# Reading a Nanobody Interface, One Substitution at a Time

The target is a helix-turn-helix domain of the LysR type, from Bacilli, a family best known as DNA-binding transcription regulators. The site is mostly helical. It offers nonpolar surface (Val10, Ala13, Leu15, Ala62, Tyr65, Leu72), polar side chains (Ser16, Gln69, Ser73, Gln76) and charges of both signs, notably Glu14, Arg24 and Glu59. Tyr26 and the stretch from Lys56 to Thr58 lie in loops.

Target sequence: MSLSKLEYFVSVAELSSFTQAAKRHYISQTAISQQIASLEKELSIKLFDRTVNPIKLTEAGAVFYKDVQAMLSQYQNAIKKRSISIKIKIAS

The binder is a nanobody, which meets its target mainly through three variable loops, CDR1 to CDR3. Residues are numbered sequentially along each chain.

Starting nanobody: EVQLLESGGGLVQPGGSLRLSCAASGRGFSDYVMAWFRQAPGKERELVSEITVIGIAYYADSVKGRFTISRDNSKNTLYLQMNSLKPEDTAVYYCNAKLVEYGGRPDYWGQGTLVTVSS

Folding the sequences together gives this model.
Amino acid sequence: MSLSKLEYFVSVAELSSFTQAAKRHYISQTAISQQIASLEKELSIKLFDRTVNPIKLTEAGAVFYKDVQAMLSQYQNAIKKRSISIKIKIAS
Amino acid sequence: EVQLLESGGGLVQPGGSLRLSCAASGRGFSDYVMAWFRQAPGKERELVSEITVIGIAYYADSVKGRFTISRDNSKNTLYLQMNSLKPEDTAVYYCNAKLVEYGGRPDYWGQGTLVTVSS
Repeated sequence: MSLSKLEYFVSVAELSSFTQAAKRHYISQTAISQQIASLEKELSIKLFDRTVNPIKLTEAGAVFYKDVQAMLSQYQNAIKKRSISIKIKIAS
Repeated sequence: EVQLLESGGGLVQPGGSLRLSCAASGRGFSDYVMAWFRQAPGKERELVSEITVIGIAYYADSVKGRFTISRDNSKNTLYLQMNSLKPEDTAVYYCNAKLVEYGGRPDYWGQGTLVTVSS
């Protein structure tokens, strides 16, 4: 599990598009799709319903989205605690 | 539901700066992913910048390094600081709010504010 996989997941959820999320992160659509599939395998759950267009979160995916946002917020707070004002930009 | 009202547009010379604001009314501003889009005459609406619920910002390549998105959850307000403006930045700028949840919801849009960059 890497921060990059979580960041990719968040972008796909927000953009409702693997292609647009891939563009945002400067990687191929195939690469981001494989990263999300890897994440789903690690969690043993499906995060996206790929049978609809645009794609959408599953119920479990929506719960995980909120958990990931909380986790990323705590990571950002940890950086801020060291008196460094840095915006987190994963995979730049 | 949320209602969005943009302000701060106007006429500016190339190289100038403007600050756009988007005032949100309604509940739950802090839960929305907020964004600025723009639409030039004869062109499709394009994403300019997005800011997540935790404050991570993303930018279109064409504005990166020149524009800065920010949000103030205590004032229910989204901002776009636009520096080093170019004629190509001339467009109507729209505020956008998206709630990411199970079941989906339509995005919320403001009515837009015109930015004209011309000598």

Every structure and outcome here is computed by a prediction model, and none has been tested in the laboratory. Each mutant is compared with the parent sequence, the best design so far. A mutant predicted to do better becomes the new parent; otherwise the parent stays.

## 1. Position 54, phenylalanine

Up, down, or flat: predicted binding after phenylalanine in place of Ile54?

Result: Down, and by a large margin in the prediction; the parent stays. Ile54, in CDR2, packs against the target's Leu72 and Ser73. With phenylalanine, the model finds no placement it trusts. Both side chains are hydrophobic, so greasy character alone is evidently not enough here, and the contacts don't say what else is missing.

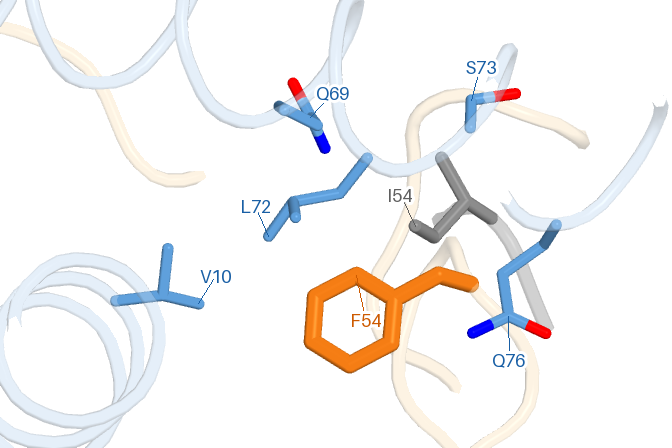
Phenylalanine in place of Ile54: old side chain in gray, new one in orange, and target residues Val10, Gln69, Leu72, Ser73 and Gln76 in blue. Throughout, dashed lines are the polar contacts of just the one model drawn; some don't hold up in repeat predictions, and the text doesn't count them.

## 2. Position 56, glycine

Does the mutant with glycine in place of Ile56 show enhanced predicted affinity over the parent sequence?

Result: No, diminished, according to the model; the parent stays. Ile56 sits in CDR2 but holds no lasting contact with the target, so the contacts don't explain the loss. Even so, the mutant's placement becomes unreliable. Glycine removes a whole hydrophobic side chain, which may matter to the loop itself.

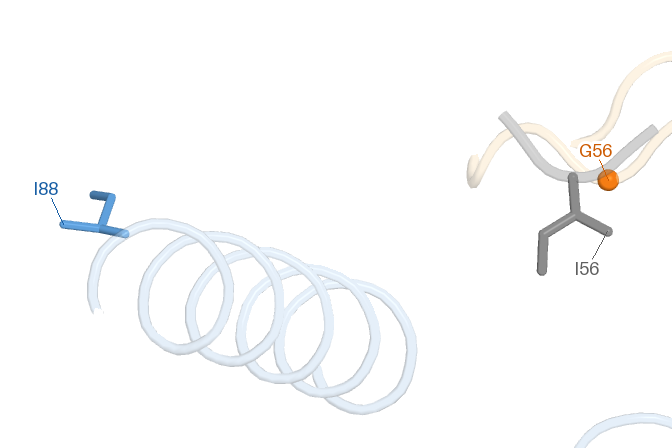
Glycine in place of Ile56, with target residue Ile88.

## 3. Position 58, glycine

Is glycine in place of Tyr58 something I'd regret ordering, binding-wise?

Result: Probably; predicted binding gets much worse, and the parent stays. Tyr58, in CDR2, lies against the target's Arg24. Glycine has no side chain to do that, and the model loses confidence in the whole arrangement. The likely cost is the broad aromatic surface of the tyrosine.

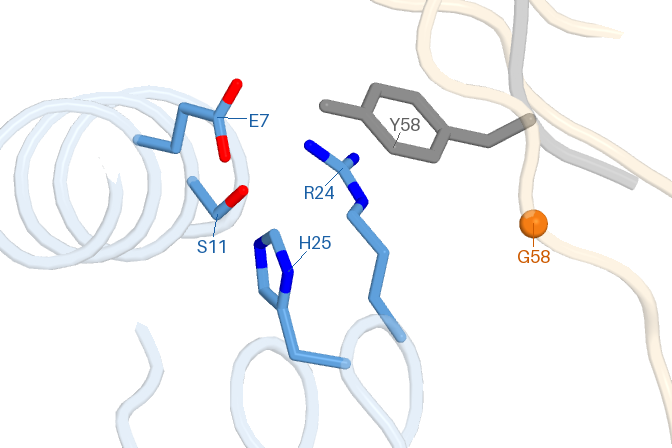
Glycine in place of Tyr58, with target residues Glu7, Ser11, Arg24 and His25.

## 4. Position 100, phenylalanine

Up, down, or flat: predicted binding after phenylalanine in place of Val100?

Result: Down, with a large predicted loss; the parent stays. Val100, in CDR3, nestles against the target's Ala13, Glu14 and Tyr65. Phenylalanine is also hydrophobic but considerably larger, and no dependable pose comes back. Size is the probable problem: the space that suits valine may not admit a ring.

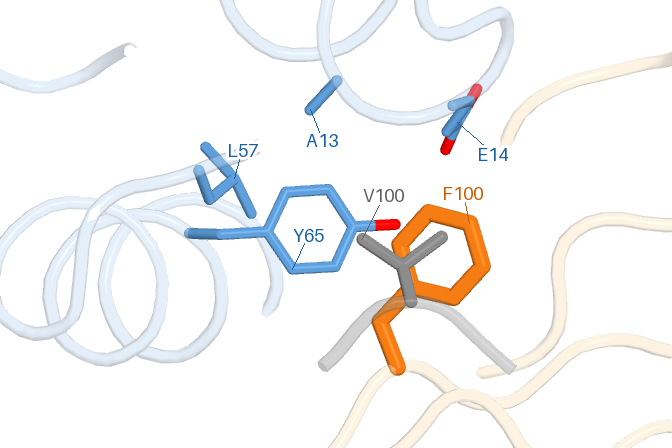
Phenylalanine in place of Val100, with target residues Ala13, Glu14, Leu57 and Tyr65.

## 5. Position 58, glutamine

Does the mutant with glutamine in place of Tyr58 show enhanced predicted affinity over the parent sequence?

Result: No, strongly diminished in the model's view; the parent stays. The tyrosine's packing on the target's Arg24 is again at stake, and again the model cannot settle the complex. Glutamine is polar and fairly long but has no ring, which fits the idea that the aromatic surface matters.

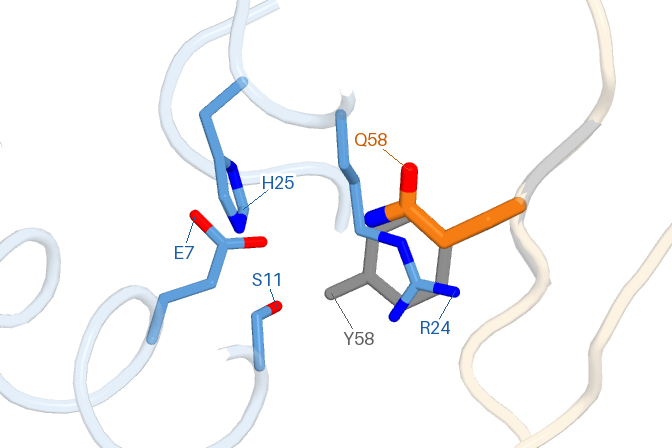
Glutamine in place of Tyr58, laid onto the parent's pose, with target residues Glu7, Ser11, Arg24 and His25.

## 6. Position 105, asparagine

Is asparagine in place of Arg105 something I'd regret ordering, binding-wise?

Result: No, it improves predicted binding, and this mutant becomes the new parent. Arg105, in CDR3, has no stable partner on the target. Asparagine's side chain hydrogen-bonds to the backbone of the target's Ala13 and also bonds with Ser16. Elsewhere in CDR3, the binder's Lys98 gains a hydrogen bond to the backbone of Glu14. A short, uncharged polar group probably suits this spot better than a long charged one.

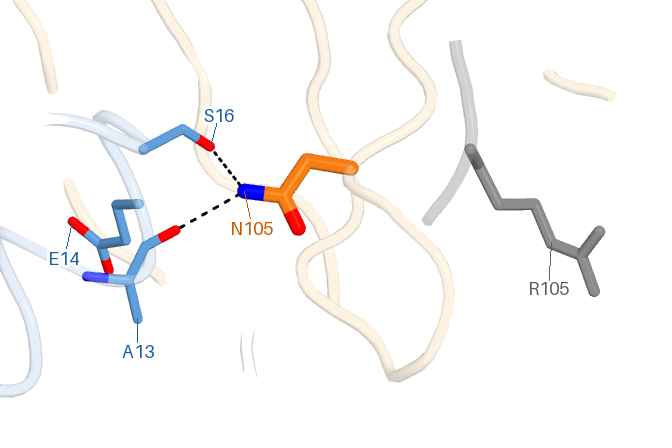
Asparagine in place of Arg105, with the old binder laid onto the new pose and target residues Ala13, Glu14 and Ser16.

## 7. Position 53, arginine

Up, down, or flat: predicted binding after arginine in place of Val53?

Result: Down, by a plain margin in the prediction; the parent, now carrying Asn105, stays. Val53, in CDR2, only grazes the target's Tyr65 and Gln69. Arginine packs more fully on Gln69, yet the mutant still loses. More contact is not automatically better; placing a charge where a small hydrophobic residue sat may cost more than the packing returns.

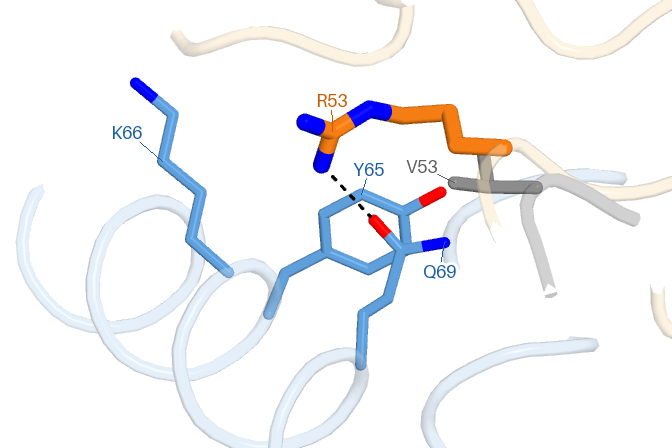
Arginine in place of Val53, with target residues Tyr65, Lys66 and Gln69.

## 8. Position 103, serine

Does the mutant with serine in place of Gly103 show enhanced predicted affinity over the parent sequence?

Result: No, diminished, and heavily so by the model's reckoning; the parent stays. Gly103, in CDR3, makes only a glancing contact with the target's Lys56, too little to explain such a drop. With serine, the predicted pose is no longer reliable. Perhaps this part of the loop has no room for even a small side chain.

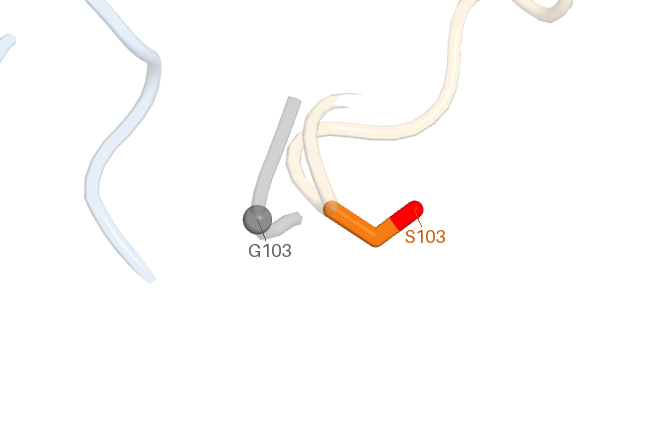
Serine in place of Gly103, laid onto the parent's pose, with no target residue close enough to be drawn.

## 9. Position 58, methionine

Is methionine in place of Tyr58 something I'd regret ordering, binding-wise?

Result: Probably; predicted binding gets much worse, and the parent stays. In this parent, Tyr58 packs on both Arg24 and His25 of the target. Methionine is sizeable and hydrophobic, but the model still cannot place the mutant with confidence. Bulk without an aromatic ring seems insufficient.

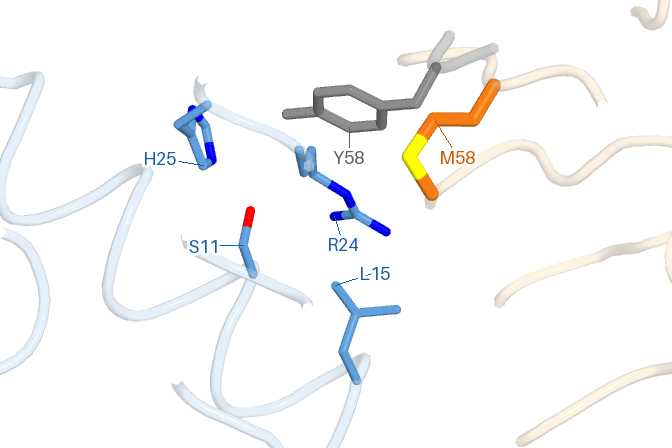
Methionine in place of Tyr58, with target residues Ser11, Leu15, Arg24 and His25.

## 10. Position 58, aspartate

Up, down, or flat: predicted binding after aspartate in place of Tyr58?

Result: Down, with another large predicted loss; the parent stays. Aspartate's negative charge might look attractive beside the target's Arg24. It does not make up for the tyrosine's packing on Arg24 and His25, and the pose becomes untrustworthy. Opposite charge, it seems, is no substitute for the ring.

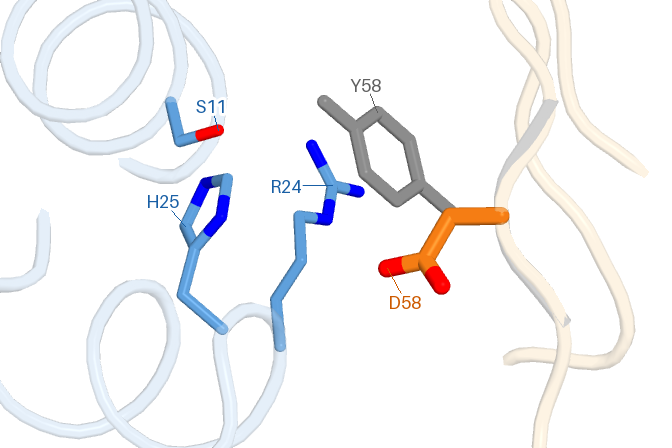
Aspartate in place of Tyr58, laid onto the parent's pose, with target residues Ser11, Arg24 and His25.

## 11. Position 105, lysine

Does the mutant with lysine in place of Asn105 show enhanced predicted affinity over the parent sequence?

Result: No, diminished in the prediction; the parent keeps its asparagine. Asn105 hydrogen-bonds to the target's Ala13 backbone and to Ser16. Lysine holds neither partner and finds no lasting replacement. Like the original arginine, it is long and positively charged, which seems a poor match for this spot.

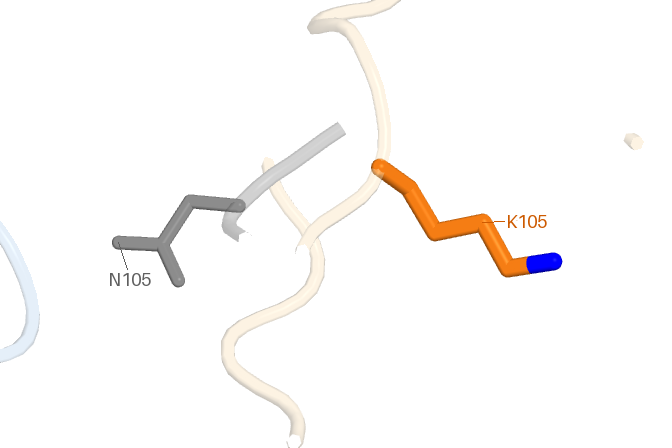
Lysine in place of Asn105, with the old binder laid onto the new pose and no target residue close enough to be drawn.

## 12. Position 58, glutamate

Is glutamate in place of Tyr58 something I'd regret ordering, binding-wise?

Result: Probably; predicted binding gets much worse, and the parent stays. Glutamate carries the same charge as aspartate on a longer side chain, but the extra reach brings no rescue. The packing on the target's Arg24 and His25 has no reliable successor, which again points to the missing ring.

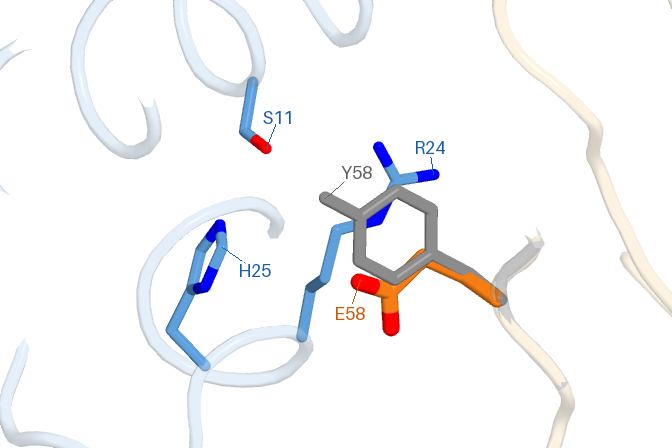
Glutamate in place of Tyr58, laid onto the parent's pose, with target residues Ser11, Arg24 and His25.

## 13. Position 102, arginine

Up, down, or flat: predicted binding after arginine in place of Tyr102?

Result: Down, and far down in the model's estimate; the parent stays. Tyr102, in CDR3, packs on the target's Thr58 and Glu59. Arginine could in principle attract Glu59, but the model returns no convincing complex. Here too, the lost aromatic surface probably outweighs any gain in charge.

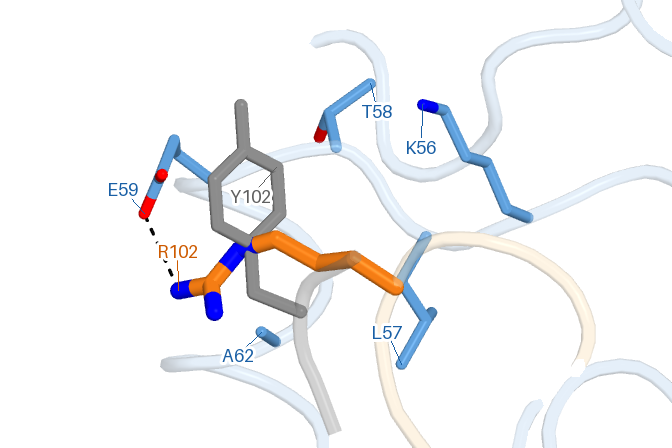
Arginine in place of Tyr102, with target residues Lys56, Leu57, Thr58, Glu59 and Ala62.

## 14. Position 101, glutamine

Does the mutant with glutamine in place of Glu101 show enhanced predicted affinity over the parent sequence?

Result: Yes, enhanced, by the model's estimate, and the mutant becomes the new parent. Glu101, in CDR3, lightly brushes the target's Leu57 and Ala62, and glutamine does exactly the same, so the contacts don't account for the gain. The two side chains are nearly equal in size; shedding a negative charge beside nonpolar neighbors may be what helps.

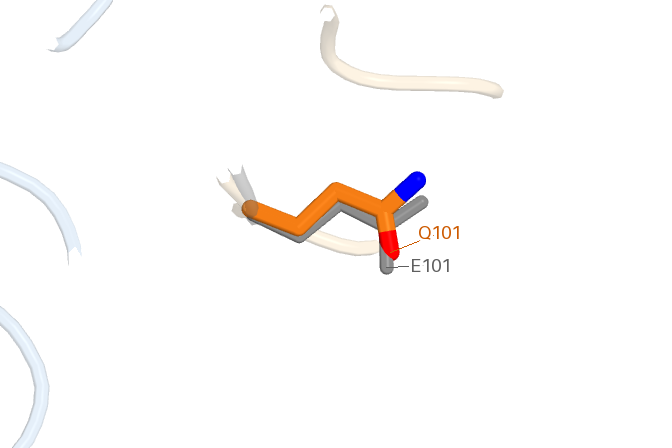
Glutamine in place of Glu101, with no target residue close enough to be drawn.

## 15. Position 105, serine

Is serine in place of Asn105 something I'd regret ordering, binding-wise?

Result: Probably; predicted binding gets worse, and the parent, with Asn105 and Gln101, stays. Serine is polar and uncharged like asparagine, but the hydrogen bonds to the target's Ala13 backbone and Ser16 disappear, and nothing stable takes their place. Its shorter side chain likely falls short.

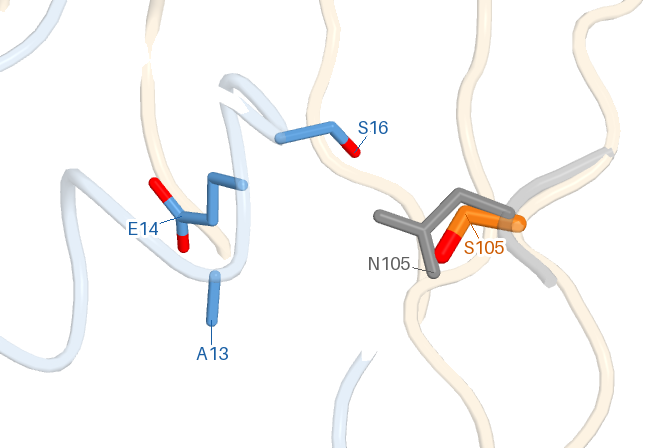
Serine in place of Asn105, with target residues Ala13, Glu14 and Ser16.

## 16. Position 50, tyrosine

Up, down, or flat: predicted binding after tyrosine in place of Glu50?

Result: Down, by a large predicted margin; the parent stays. Glu50, in CDR2, forms a salt bridge with the target's Arg24, although it also sits near the like-charged Glu14. Tyrosine has no negative charge to offer Arg24, and confidence in the pose collapses. The salt bridge is probably worth more than the nearby repulsion costs.

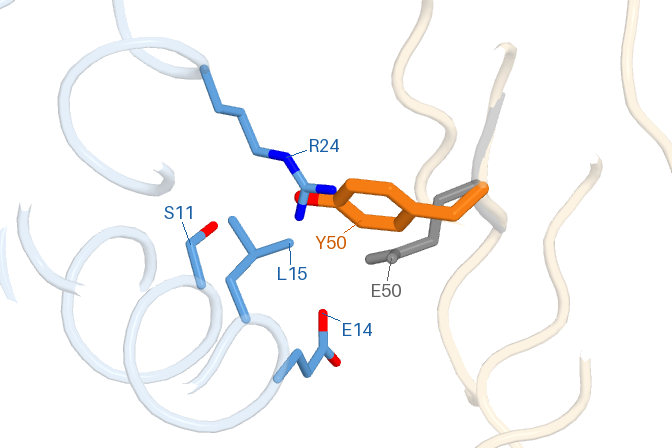
Tyrosine in place of Glu50, laid onto the parent's pose, with target residues Ser11, Glu14, Leu15 and Arg24.

## 17. Position 57, glycine

Does the mutant with glycine in place of Ala57 show enhanced predicted affinity over the parent sequence?

Result: No, comparable, as far as the model can tell; the parent stays. Ala57, in CDR2, has no lasting contact with the target, and neither does glycine. The change removes only a methyl group, so a flat result is unsurprising.

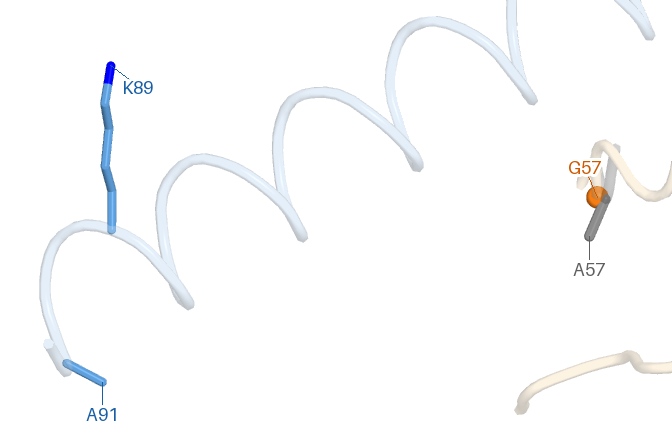
Glycine in place of Ala57, with target residues Lys89 and Ala91.

## 18. Position 58, valine

Is valine in place of Tyr58 something I'd regret ordering, binding-wise?

Result: Probably; predicted binding gets much worse, and the parent stays. Tyr58 packs on the target's Arg24 in this parent. Valine is hydrophobic but small and ringless, and the model again fails to settle on a pose, in keeping with a need for aromatic surface.

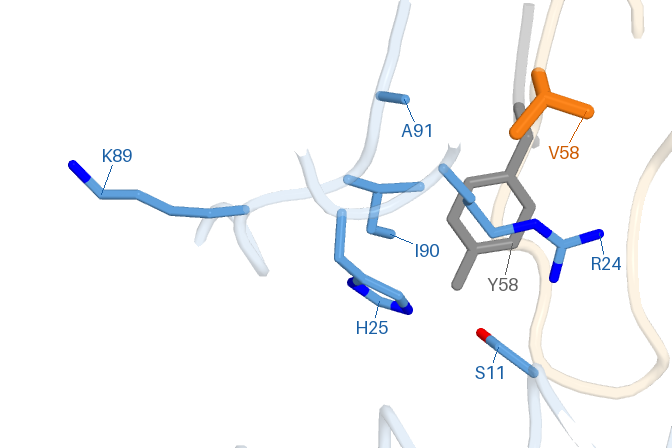
Valine in place of Tyr58, with target residues Ser11, Arg24, His25, Lys89, Ile90 and Ala91.

## 19. Position 54, arginine

Up, down, or flat: predicted binding after arginine in place of Ile54?

Result: Up, in the prediction, and the mutant becomes the new parent. Ile54 packs on the target's Leu72 and Ser73. Arginine keeps both contacts, adds packing on Gln69 and Gln76, and hydrogen-bonds with those two glutamines. The pose shifts, and there is a price: the binder's Val53 loses its packing on Gln69, and Lys64 its hydrogen bond to Tyr26. A long polar side chain probably suits this glutamine-rich patch better than a purely hydrophobic one.

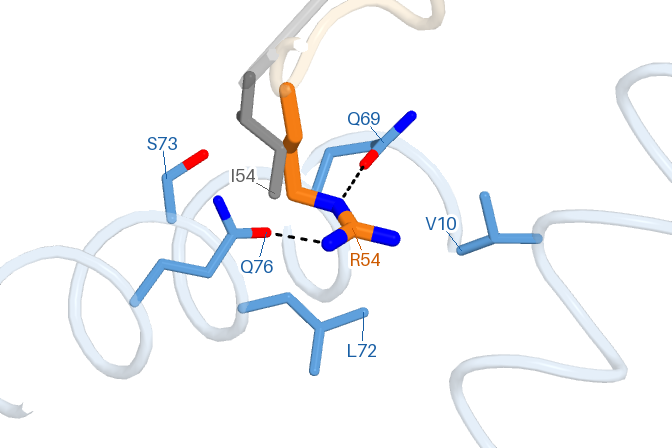
Arginine in place of Ile54, with target residues Val10, Gln69, Leu72, Ser73 and Gln76.

## The final design

This last mutant is the best overall. It carries Arg54, Gln101 and Asn105, and is predicted to bind far better than the starting nanobody, with a confidently modelled interface.

Final nanobody: EVQLLESGGGLVQPGGSLRLSCAASGRGFSDYVMAWFRQAPGKERELVSEITVRGIAYYADSVKGRFTISRDNSKNTLYLQMNSLKPEDTAVYYCNAKLVQYGGNPDYWGQGTLVTVSS

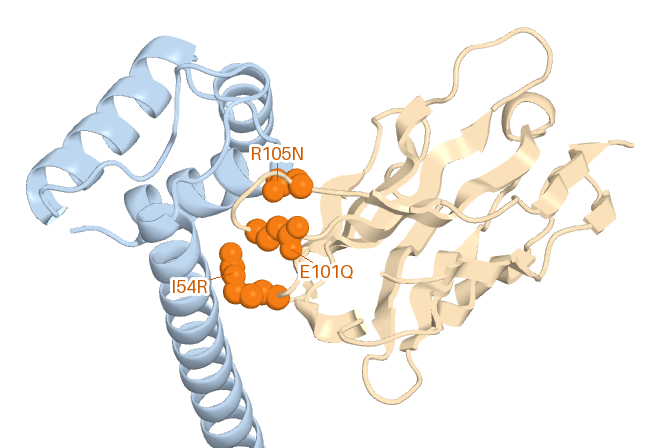
The whole final complex, target in pale blue and binder in pale orange, with the side chains that differ from the start as orange spheres.

## What this target wants from a binder

The predictions favor an aromatic anchor at position 58, against the target's Arg24: glycine, glutamine, methionine, aspartate, glutamate and valine all fail there, though no other aromatic residue is tried. They also favor keeping Tyr102 against Thr58 and Glu59, Glu50 for its salt bridge with Arg24, and the compact Val100 beside Ala13, Glu14 and Tyr65. Each of these three rests on a single substitution.

At position 105, a short, neutral side chain that can hydrogen-bond to Ala13's backbone and to Ser16 looks best. Asparagine does this, while serine, lysine and the original arginine do not. At position 54, a long polar side chain that reaches Gln69 and Gln76 is favored over isoleucine or phenylalanine. That is no license to add arginine anywhere: at neighboring position 53 it is predicted to hurt.

Some advice is less certain. Neutral glutamine is favored over glutamate at position 101, without a visible change in contacts. Gly103 and Ile56 seem worth leaving alone, despite touching the target little or not at all, while Ala57 tolerates glycine. Above all, the predictions warn against trading away tyrosine's ring for charge, and against assuming that more contact means tighter binding.